Target, a polymerase beta nucleotidyltransferase domain-containing protein from Bacteroidota: MKELRLDIKPRAHITRYVFGSAVYSDTPSDIDVAIIYDRQYVSVEDAIAYRRALVNEMRVLNSMMIDAILLSMEEEMEMAFLENAKYLAF

Starting binder, a 118-residue nanobody (VHH): QVQLQESGGGLVQAGGSLRLSCAASGTIVSFNMVGWYRQAPGKEREFVATIVGRTNTFYADSVKGRFTISRDNAKNTVYLQMNSLKPEDTAVYYCAVKANPGSTPTYWGQGTQVTVSS

Structure prediction before any mutation:
């Protein structure tokens, strides 16, 4: 597993996960992130801003391309992404 | 803003193959996440396969080794190649896309019926 700089400021009601080749490859070309937010407590606009800040910060910390998908909890339930992806929470 | 149309469903014998297509129209988009889901009568919709970002693919355990998700971005189309079909694969198959990272709606197709006879 690649050693990654994942010291990213947390936010209540938002969870973040690394998935894809960065979880299981020594030579990933990018870092894939899933960001899940609870719409009851975090507006869509704030979730979008959080994603932007996370992408910028992770890109600087790791010198790698960051691909981040943003899902509400309801979208995650519909798409079942986390149930079917290998990931690491951070 | 994005419209999805599934095609390629039908009736097939067990052991056979089908290829489903999901064509996106409307605004030209770069697919961020595309998935295939299925719902059999009387059951909850379940995950089948997804392609996320440029190269990440994931499959439900029940279809691994038999189904392959792929896409052709030039045609705004996603495919599900289904081989070695079993009667338990009988369901309505839906595609879903999240076209942009900041998009609030996930877009869903209308579904296409797949029926596998024993």

Residues are numbered sequentially along each chain, not by an antibody scheme. All structures and binding effects described here are computational predictions, not measurements.

The site spans helices, strands and loops of the target, with charged residues bordering a hydrophobic surface. Binder CDR2 covers target F19 and F81 through V52 and F58, while its R54 and N56 engage target D30 and D32, respectively. In CDR1, M33 rests on target I69, M79 and F81. CDR3 reaches target V44, R51 and L71, and its K98 forms a salt bridge with target E75. From the framework, Y37 hydrogen-bonds to the backbone of target M79, and F47 lies against target N84.

Each step modifies the current lead, the best design so far, and is compared with it. All substitutions are in the binder.

## Step 1: M33F/K98Y

Per the model, M33F/K98Y probably lowers affinity for the target. Beforehand, binder M33 lies on target I69, M79 and F81, and binder K98 contacts target I69 and L71 while pairing with E75. The variant cannot be placed reliably, so its contacts are unknown. Two rigid rings may crowd a surface that accommodates flexible chains. The starting design remains the lead.

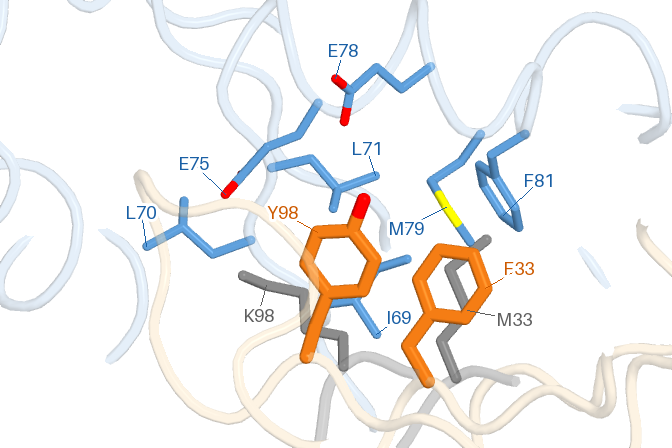
M33F/K98Y near target I69, L71, E75, M79 and F81, with old side chains in gray, new ones in orange and target residues in blue. Each close-up shows one of several predicted models, with close polar atoms joined by dashes; the text counts only contacts that most of the models share.

## Step 2: G53L

In the G53L variant, the predicted interaction is strengthened. Glycine at this CDR2 position makes no stable contact, whereas leucine settles against target F19, D32, D67, A68 and I69, plausibly filling vacant space. Elsewhere, binder K98 and W108 gain contacts with target M79 and E78, respectively. Binder R54 loses its salt bridge to target D30, and binder T106 its hydrogen bond to target E75. G53L is carried forward.

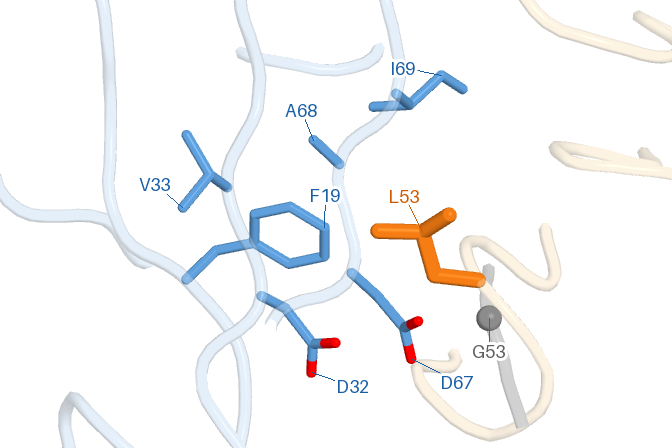
G53L among target F19, D32, D67, A68 and I69.

## Step 3: L53F/P101L

L53F/P101L is expected to make little difference to binding. Phenylalanine meets the same target residues as leucine, suggesting that this space also accepts a ring. In CDR3, L101 gives up proline's contact with target R51. Binder V52 also loses target I69, and binder W108 loses target E78. Neither substitution is kept.

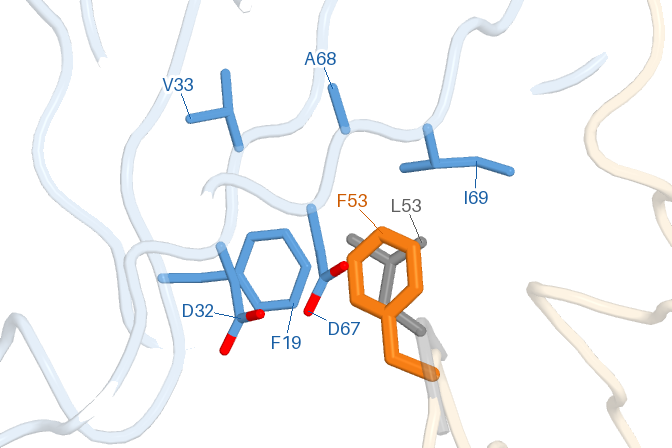
L53F among target F19, D32, D67, A68 and I69.

## Step 4: L53A

Per the model, L53A probably lowers affinity sharply. A methyl group is unlikely to replace leucine's packing against target F19, D32, D67, A68 and I69, and no reliable binding geometry emerges. Size may not be the whole explanation, since the starting design docks with only glycine here. L53 stays.

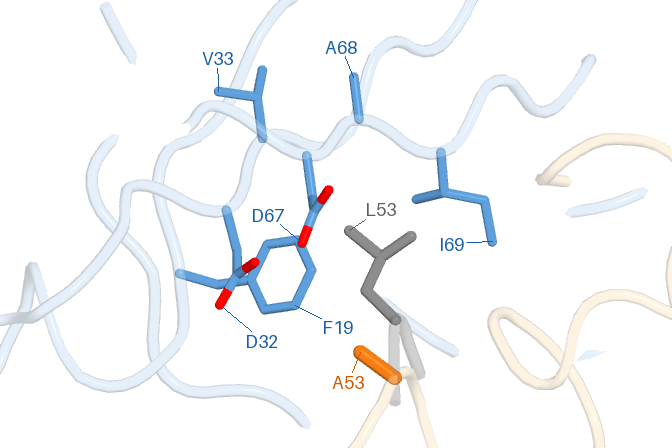
L53A, overlaid on the earlier design's pose, beside target F19, D32, D67, A68 and I69.

## Step 5: Y59H/G102K

In the Y59H/G102K variant, the modelled interaction is preserved. In the current lead, Y59 of CDR2 only grazes target N84, and G102 of CDR3 skims target V44, I48 and L70. Neither replacement makes a lasting contact, consistent with peripheral positions. Binder K98 loses target M79 and binder P101 loses target R51, without evident net cost. The lead is unchanged.

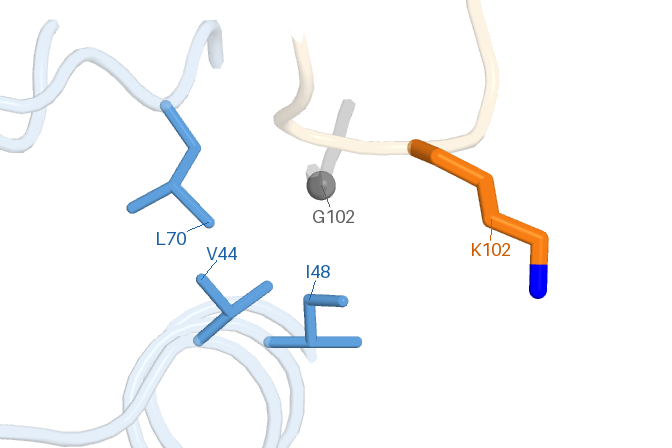
G102K near target V44, I48 and L70.

## Step 6: K98F/G102L

K98F/G102L is predicted to impair binding. In CDR3, F98 retains lysine's packing against target L71, E75 and M79 but cannot form the salt bridge to E75. Binder L102 finds no stable partner where glycine lightly touched the target. The lost charge or a less flexible loop could be responsible, and this step does not separate them. Both substitutions are dropped.

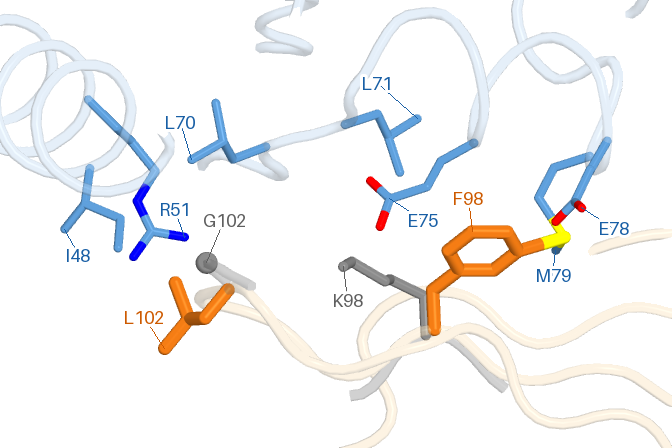
K98F/G102L with target I48, L70, L71, E75 and M79.

## Step 7: N100E/T106I

Per the model, N100E/T106I probably boosts affinity substantially. Both positions are in CDR3. N100 has no regular partner, whereas E100 forms a salt bridge with target R51. Binder T106 contacts only target M79, whereas isoleucine extends across E75, E78 and M79, plausibly covering the methionine and the nonpolar stems of the glutamates. Binder K98 loses its contact with target M79. Either substitution may supply the gain, and both are carried forward.

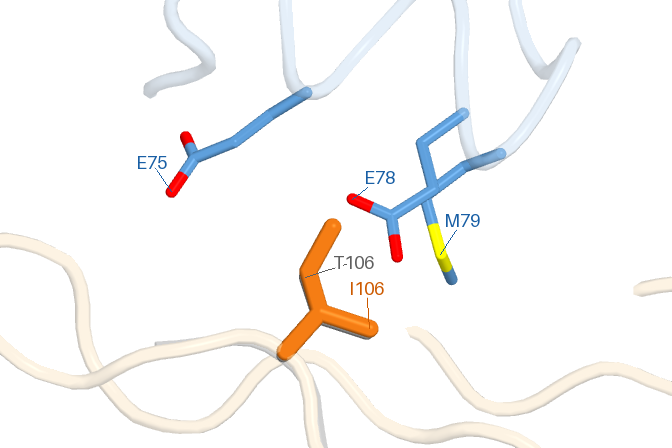
T106I against target E75, E78 and M79.

## Step 8: K98F

In the K98F variant, the computed interaction is preserved. The ring keeps lysine's contacts with target L71 and E75 and adds I69, perhaps offsetting the lost salt bridge. Binder M33 also gains target L71, and binder P105 gains target E75. This points to G102L, or the combination, as the liability in step 6, although the lead has since changed. K98 is retained.

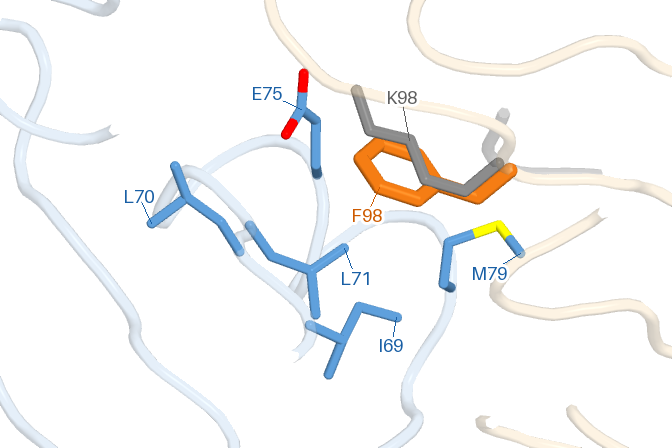
K98F beside target I69, L71, E75 and M79.

## Step 9: N32D/F58W

N32D/F58W is expected to impair binding. In CDR1, aspartate touches target I69 as asparagine does. In CDR2, tryptophan keeps phenylalanine's contacts with target F19, F81, N84 and A85. The visible loss lies elsewhere, in the salt bridge from binder E100 to target R51. Either the added charge or the larger ring might disturb the fit, and neither is adopted.

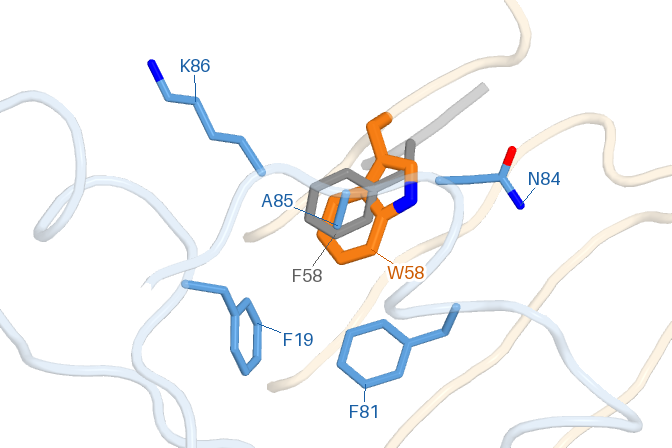
F58W against target F19, F81, N84 and A85.

## Step 10: N32D

Per the model, N32D alone probably does not alter affinity. Binder residue 32 still rests on target I69, and the added charge appears tolerated. The penalty in step 9 therefore likely comes from F58W, alone or together with N32D. The current lead stands.

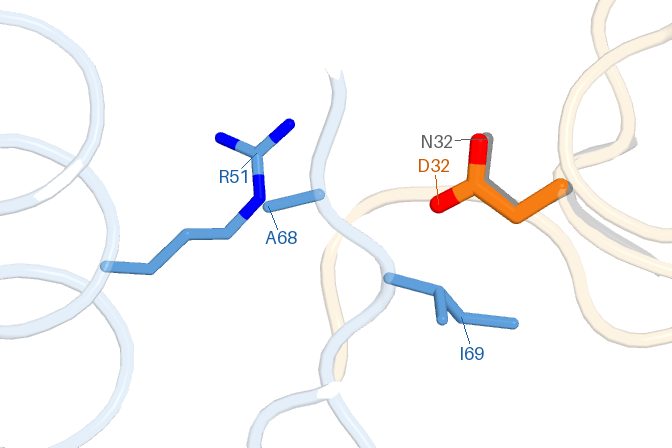
N32D near target R51, A68 and I69.

## Step 11: N32V

In the N32V variant, the predicted interaction is maintained. Valine takes over asparagine's contact with target I69. Amide, acidic and nonpolar side chains of similar size thus fare alike, suggesting that this contact is insensitive to polarity. Binder N32 stays.

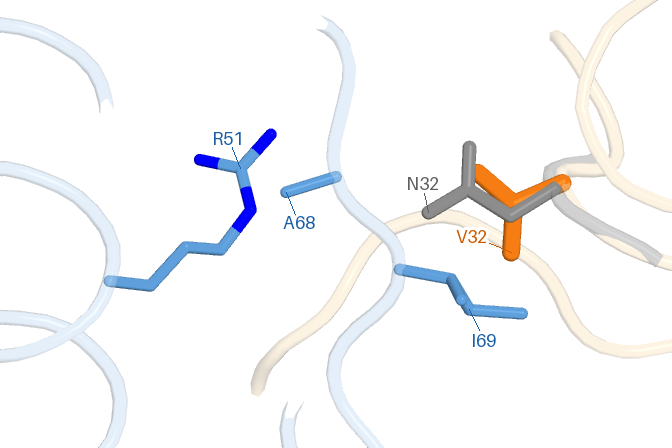
N32V near target R51, A68 and I69.

## Step 12: A96P/I106Q

A96P/I106Q is predicted to impair binding severely. At the base of CDR3, A96 brushes target M79, while proline makes no stable contact. Binder Q106 keeps target M79 and hydrogen-bonds to E78, but gives up isoleucine's packing against E75 and E78. Binder M33 gains target L71. Proline may distort the loop's base, or glutamine may cover the surface poorly. Both are discarded.

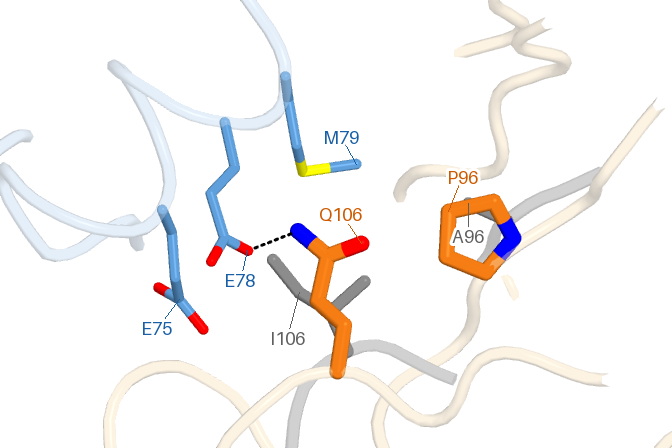
A96P/I106Q with target E75, E78 and M79.

## Step 13: L53M

Per the model, L53M probably lowers affinity greatly. Methionine reaches target F19, D32, D67, A68 and I69 just as leucine does, so the contacts do not explain the result. Given the apparent tolerance of phenylalanine, a branched or ring-shaped group may fill this space better than a slender, flexible one. L53 is retained.

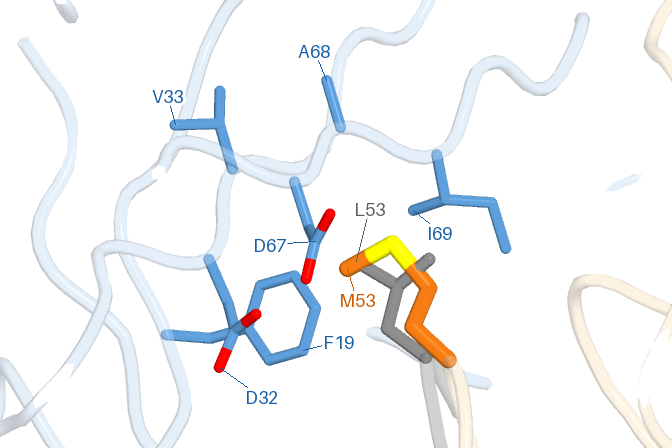
L53M among target F19, D32, D67, A68 and I69.

## Step 14: K98L/S103F

In the K98L/S103F variant, the modelled interaction is weakened. Binder L98 keeps target L71 and E75, adds I69 and loses the salt bridge. Further along CDR3, F103 trades serine's glancing contact with target V44 for packing against I48. Since K98F makes the same exchange of contacts without penalty, leucine's shape or the ring at 103 seems a likelier cause than the lost charge. Neither is kept.

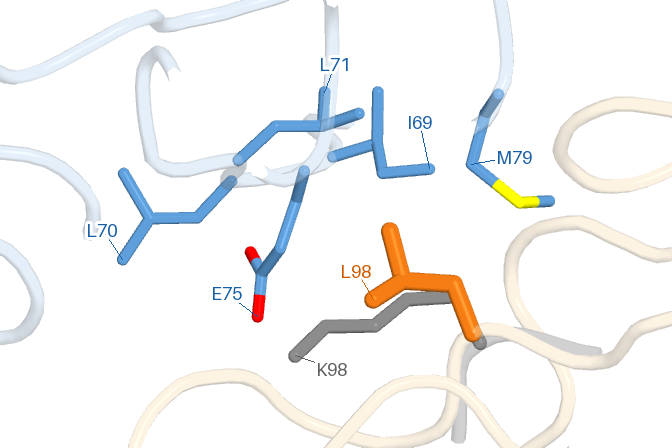
K98L beside target I69, L71, E75 and M79.

## Step 15: N32W/A96Q

N32W/A96Q is expected to impair binding. Binder W32 extends beyond target I69 to R51 and L70, and binder Q96 contacts target M79 more fully than alanine does. However, binder M33 loses target I69, binder K98 loses its packing against target E75, and binder E100 loses its salt bridge to target R51. The larger side chains may be displacing their neighbors. The lead is unchanged.

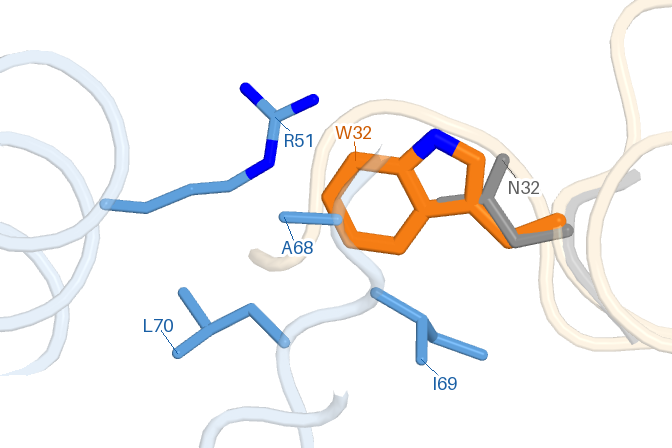
N32W near target R51, A68, I69 and L70.

## Step 16: F58Y

Per the model, F58Y probably boosts affinity. Both rings lie against target F19, F81, N84 and A85, and the only other change is that binder K98 loses its packing against target E75, so the contacts do not account for the gain. The hydroxyl may suit the polar edge of this patch, although no new hydrogen bond is seen. F58Y is carried forward.

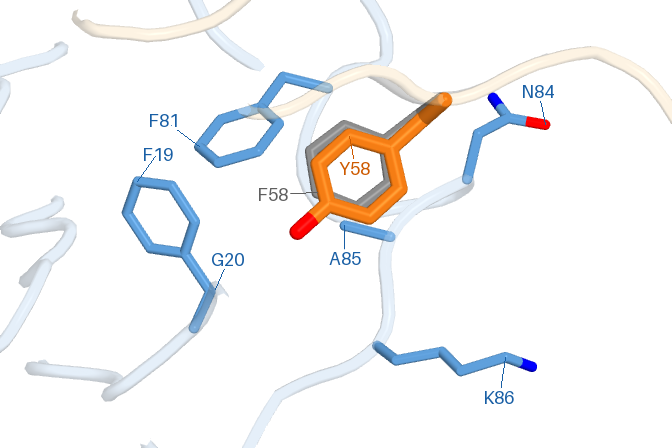
F58Y against target F19, F81, N84, A85 and K86.

## Step 17: V52I

In the V52I variant, the computed interaction is weakened. This CDR2 position contacts target F19, I69 and F81 with either side chain. Binder K98 gains target M79, while binder F47 loses target A80. The extra carbon may overfill a snug space and shift the binder. V52 stays.

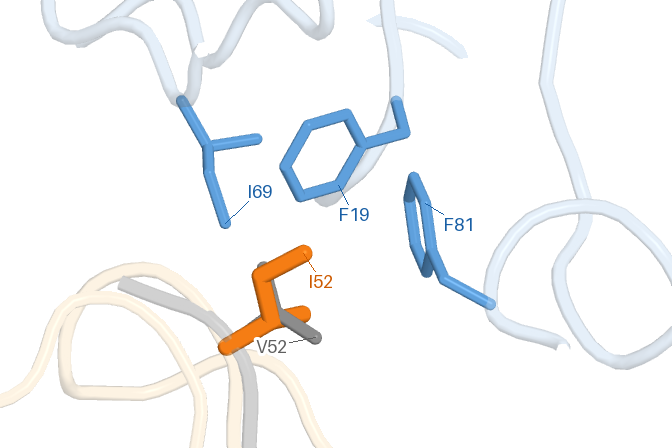
V52I among target F19, I69 and F81.

## Step 18: E100D

E100D is predicted to make no appreciable difference to binding. In the current lead, E100 makes only marginal contact with target R51, whereas aspartate forms a salt bridge with it. The lack of benefit suggests that this ion pair contributes little, and hints, without isolating it, that T106I matters more in step 7. E100 is retained.

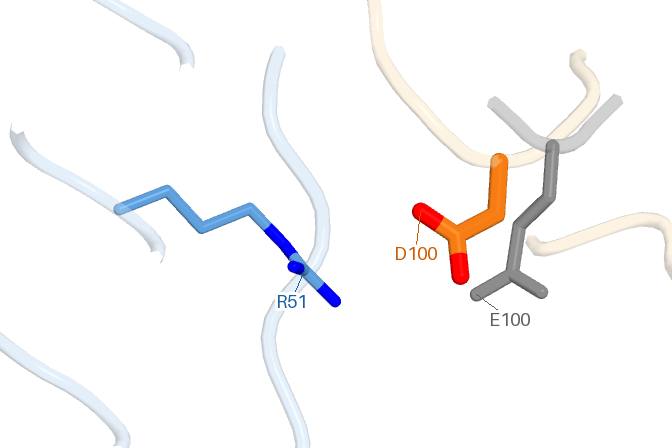
E100D beside target R51.

## Step 19: R54V/I106H

Per the model, R54V/I106H probably lowers affinity. In CDR2, R54 forms salt bridges with target D30 and D67, and valine leaves no stable contact in their place. Binder H106 keeps isoleucine's contacts with target E75, E78 and M79 and hydrogen-bonds to E78, while binder W108 loses its own hydrogen bond to that residue. Binder K98 regains packing against target E75. The lost ion pairs are a plausible cause, but histidine may contribute. Neither substitution is adopted.

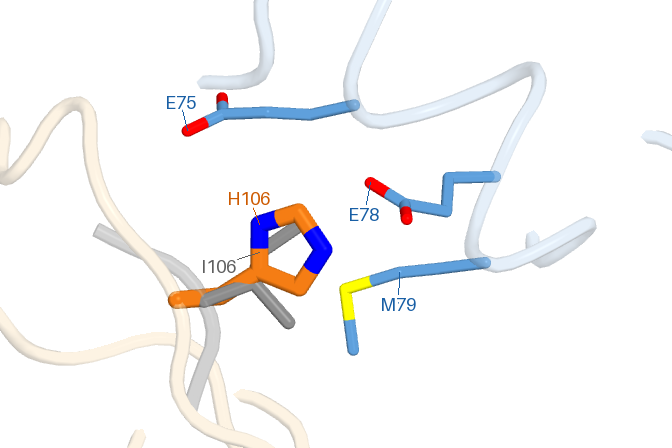
I106H against target E75, E78 and M79.

## Final design

The best design overall carries G53L/F58Y/N100E/T106I. It is predicted to bind far better than the starting design, and its interface is modelled with confidence.

Final sequence: QVQLQESGGGLVQAGGSLRLSCAASGTIVSFNMVGWYRQAPGKEREFVATIVLRTNTYYADSVKGRFTISRDNAKNTVYLQMNSLKPEDTAVYYCAVKAEPGSTPIYWGQGTQVTVSS

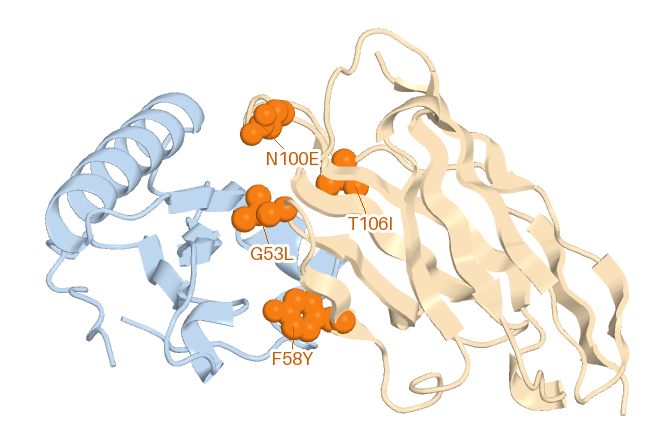
The final complex, with the target in pale blue, the binder in pale orange and the G53L/F58Y/N100E/T106I side chains as orange spheres.

## What the target wants from a binder

The predictions favor a closely fitted CDR2 over target F19, I69 and F81. The clearest preferences in the binder are leucine at 53, valine at 52 and tyrosine at 58, each supported by a single substitution. Phenylalanine appears tolerable at 53. Beside this core, binder R54 and N56 complement the acidic target residues D30, D32 and D67, although neither is varied alone.

Around target E75, E78 and M79, the favored design places a branched nonpolar residue, I106, whose benefit is seen only together with binder E100. Binder M33, Y37 and W108 support this patch. Binder position 98 accepts lysine or phenylalanine, position 100 either acidic residue, and position 32 modestly sized side chains of varied polarity.

The predictions argue strongly against alanine or methionine at binder position 53, and also against isoleucine at 52 and probably tryptophan at 58. Polar replacements at 106, proline or glutamine at 96, leucine at 102 and large rings at 32, 33 or 103 warrant caution, though each fares poorly only as part of a pair. Across this site, predicted binding appears to depend more on side-chain fit than on simply adding contacts or salt bridges.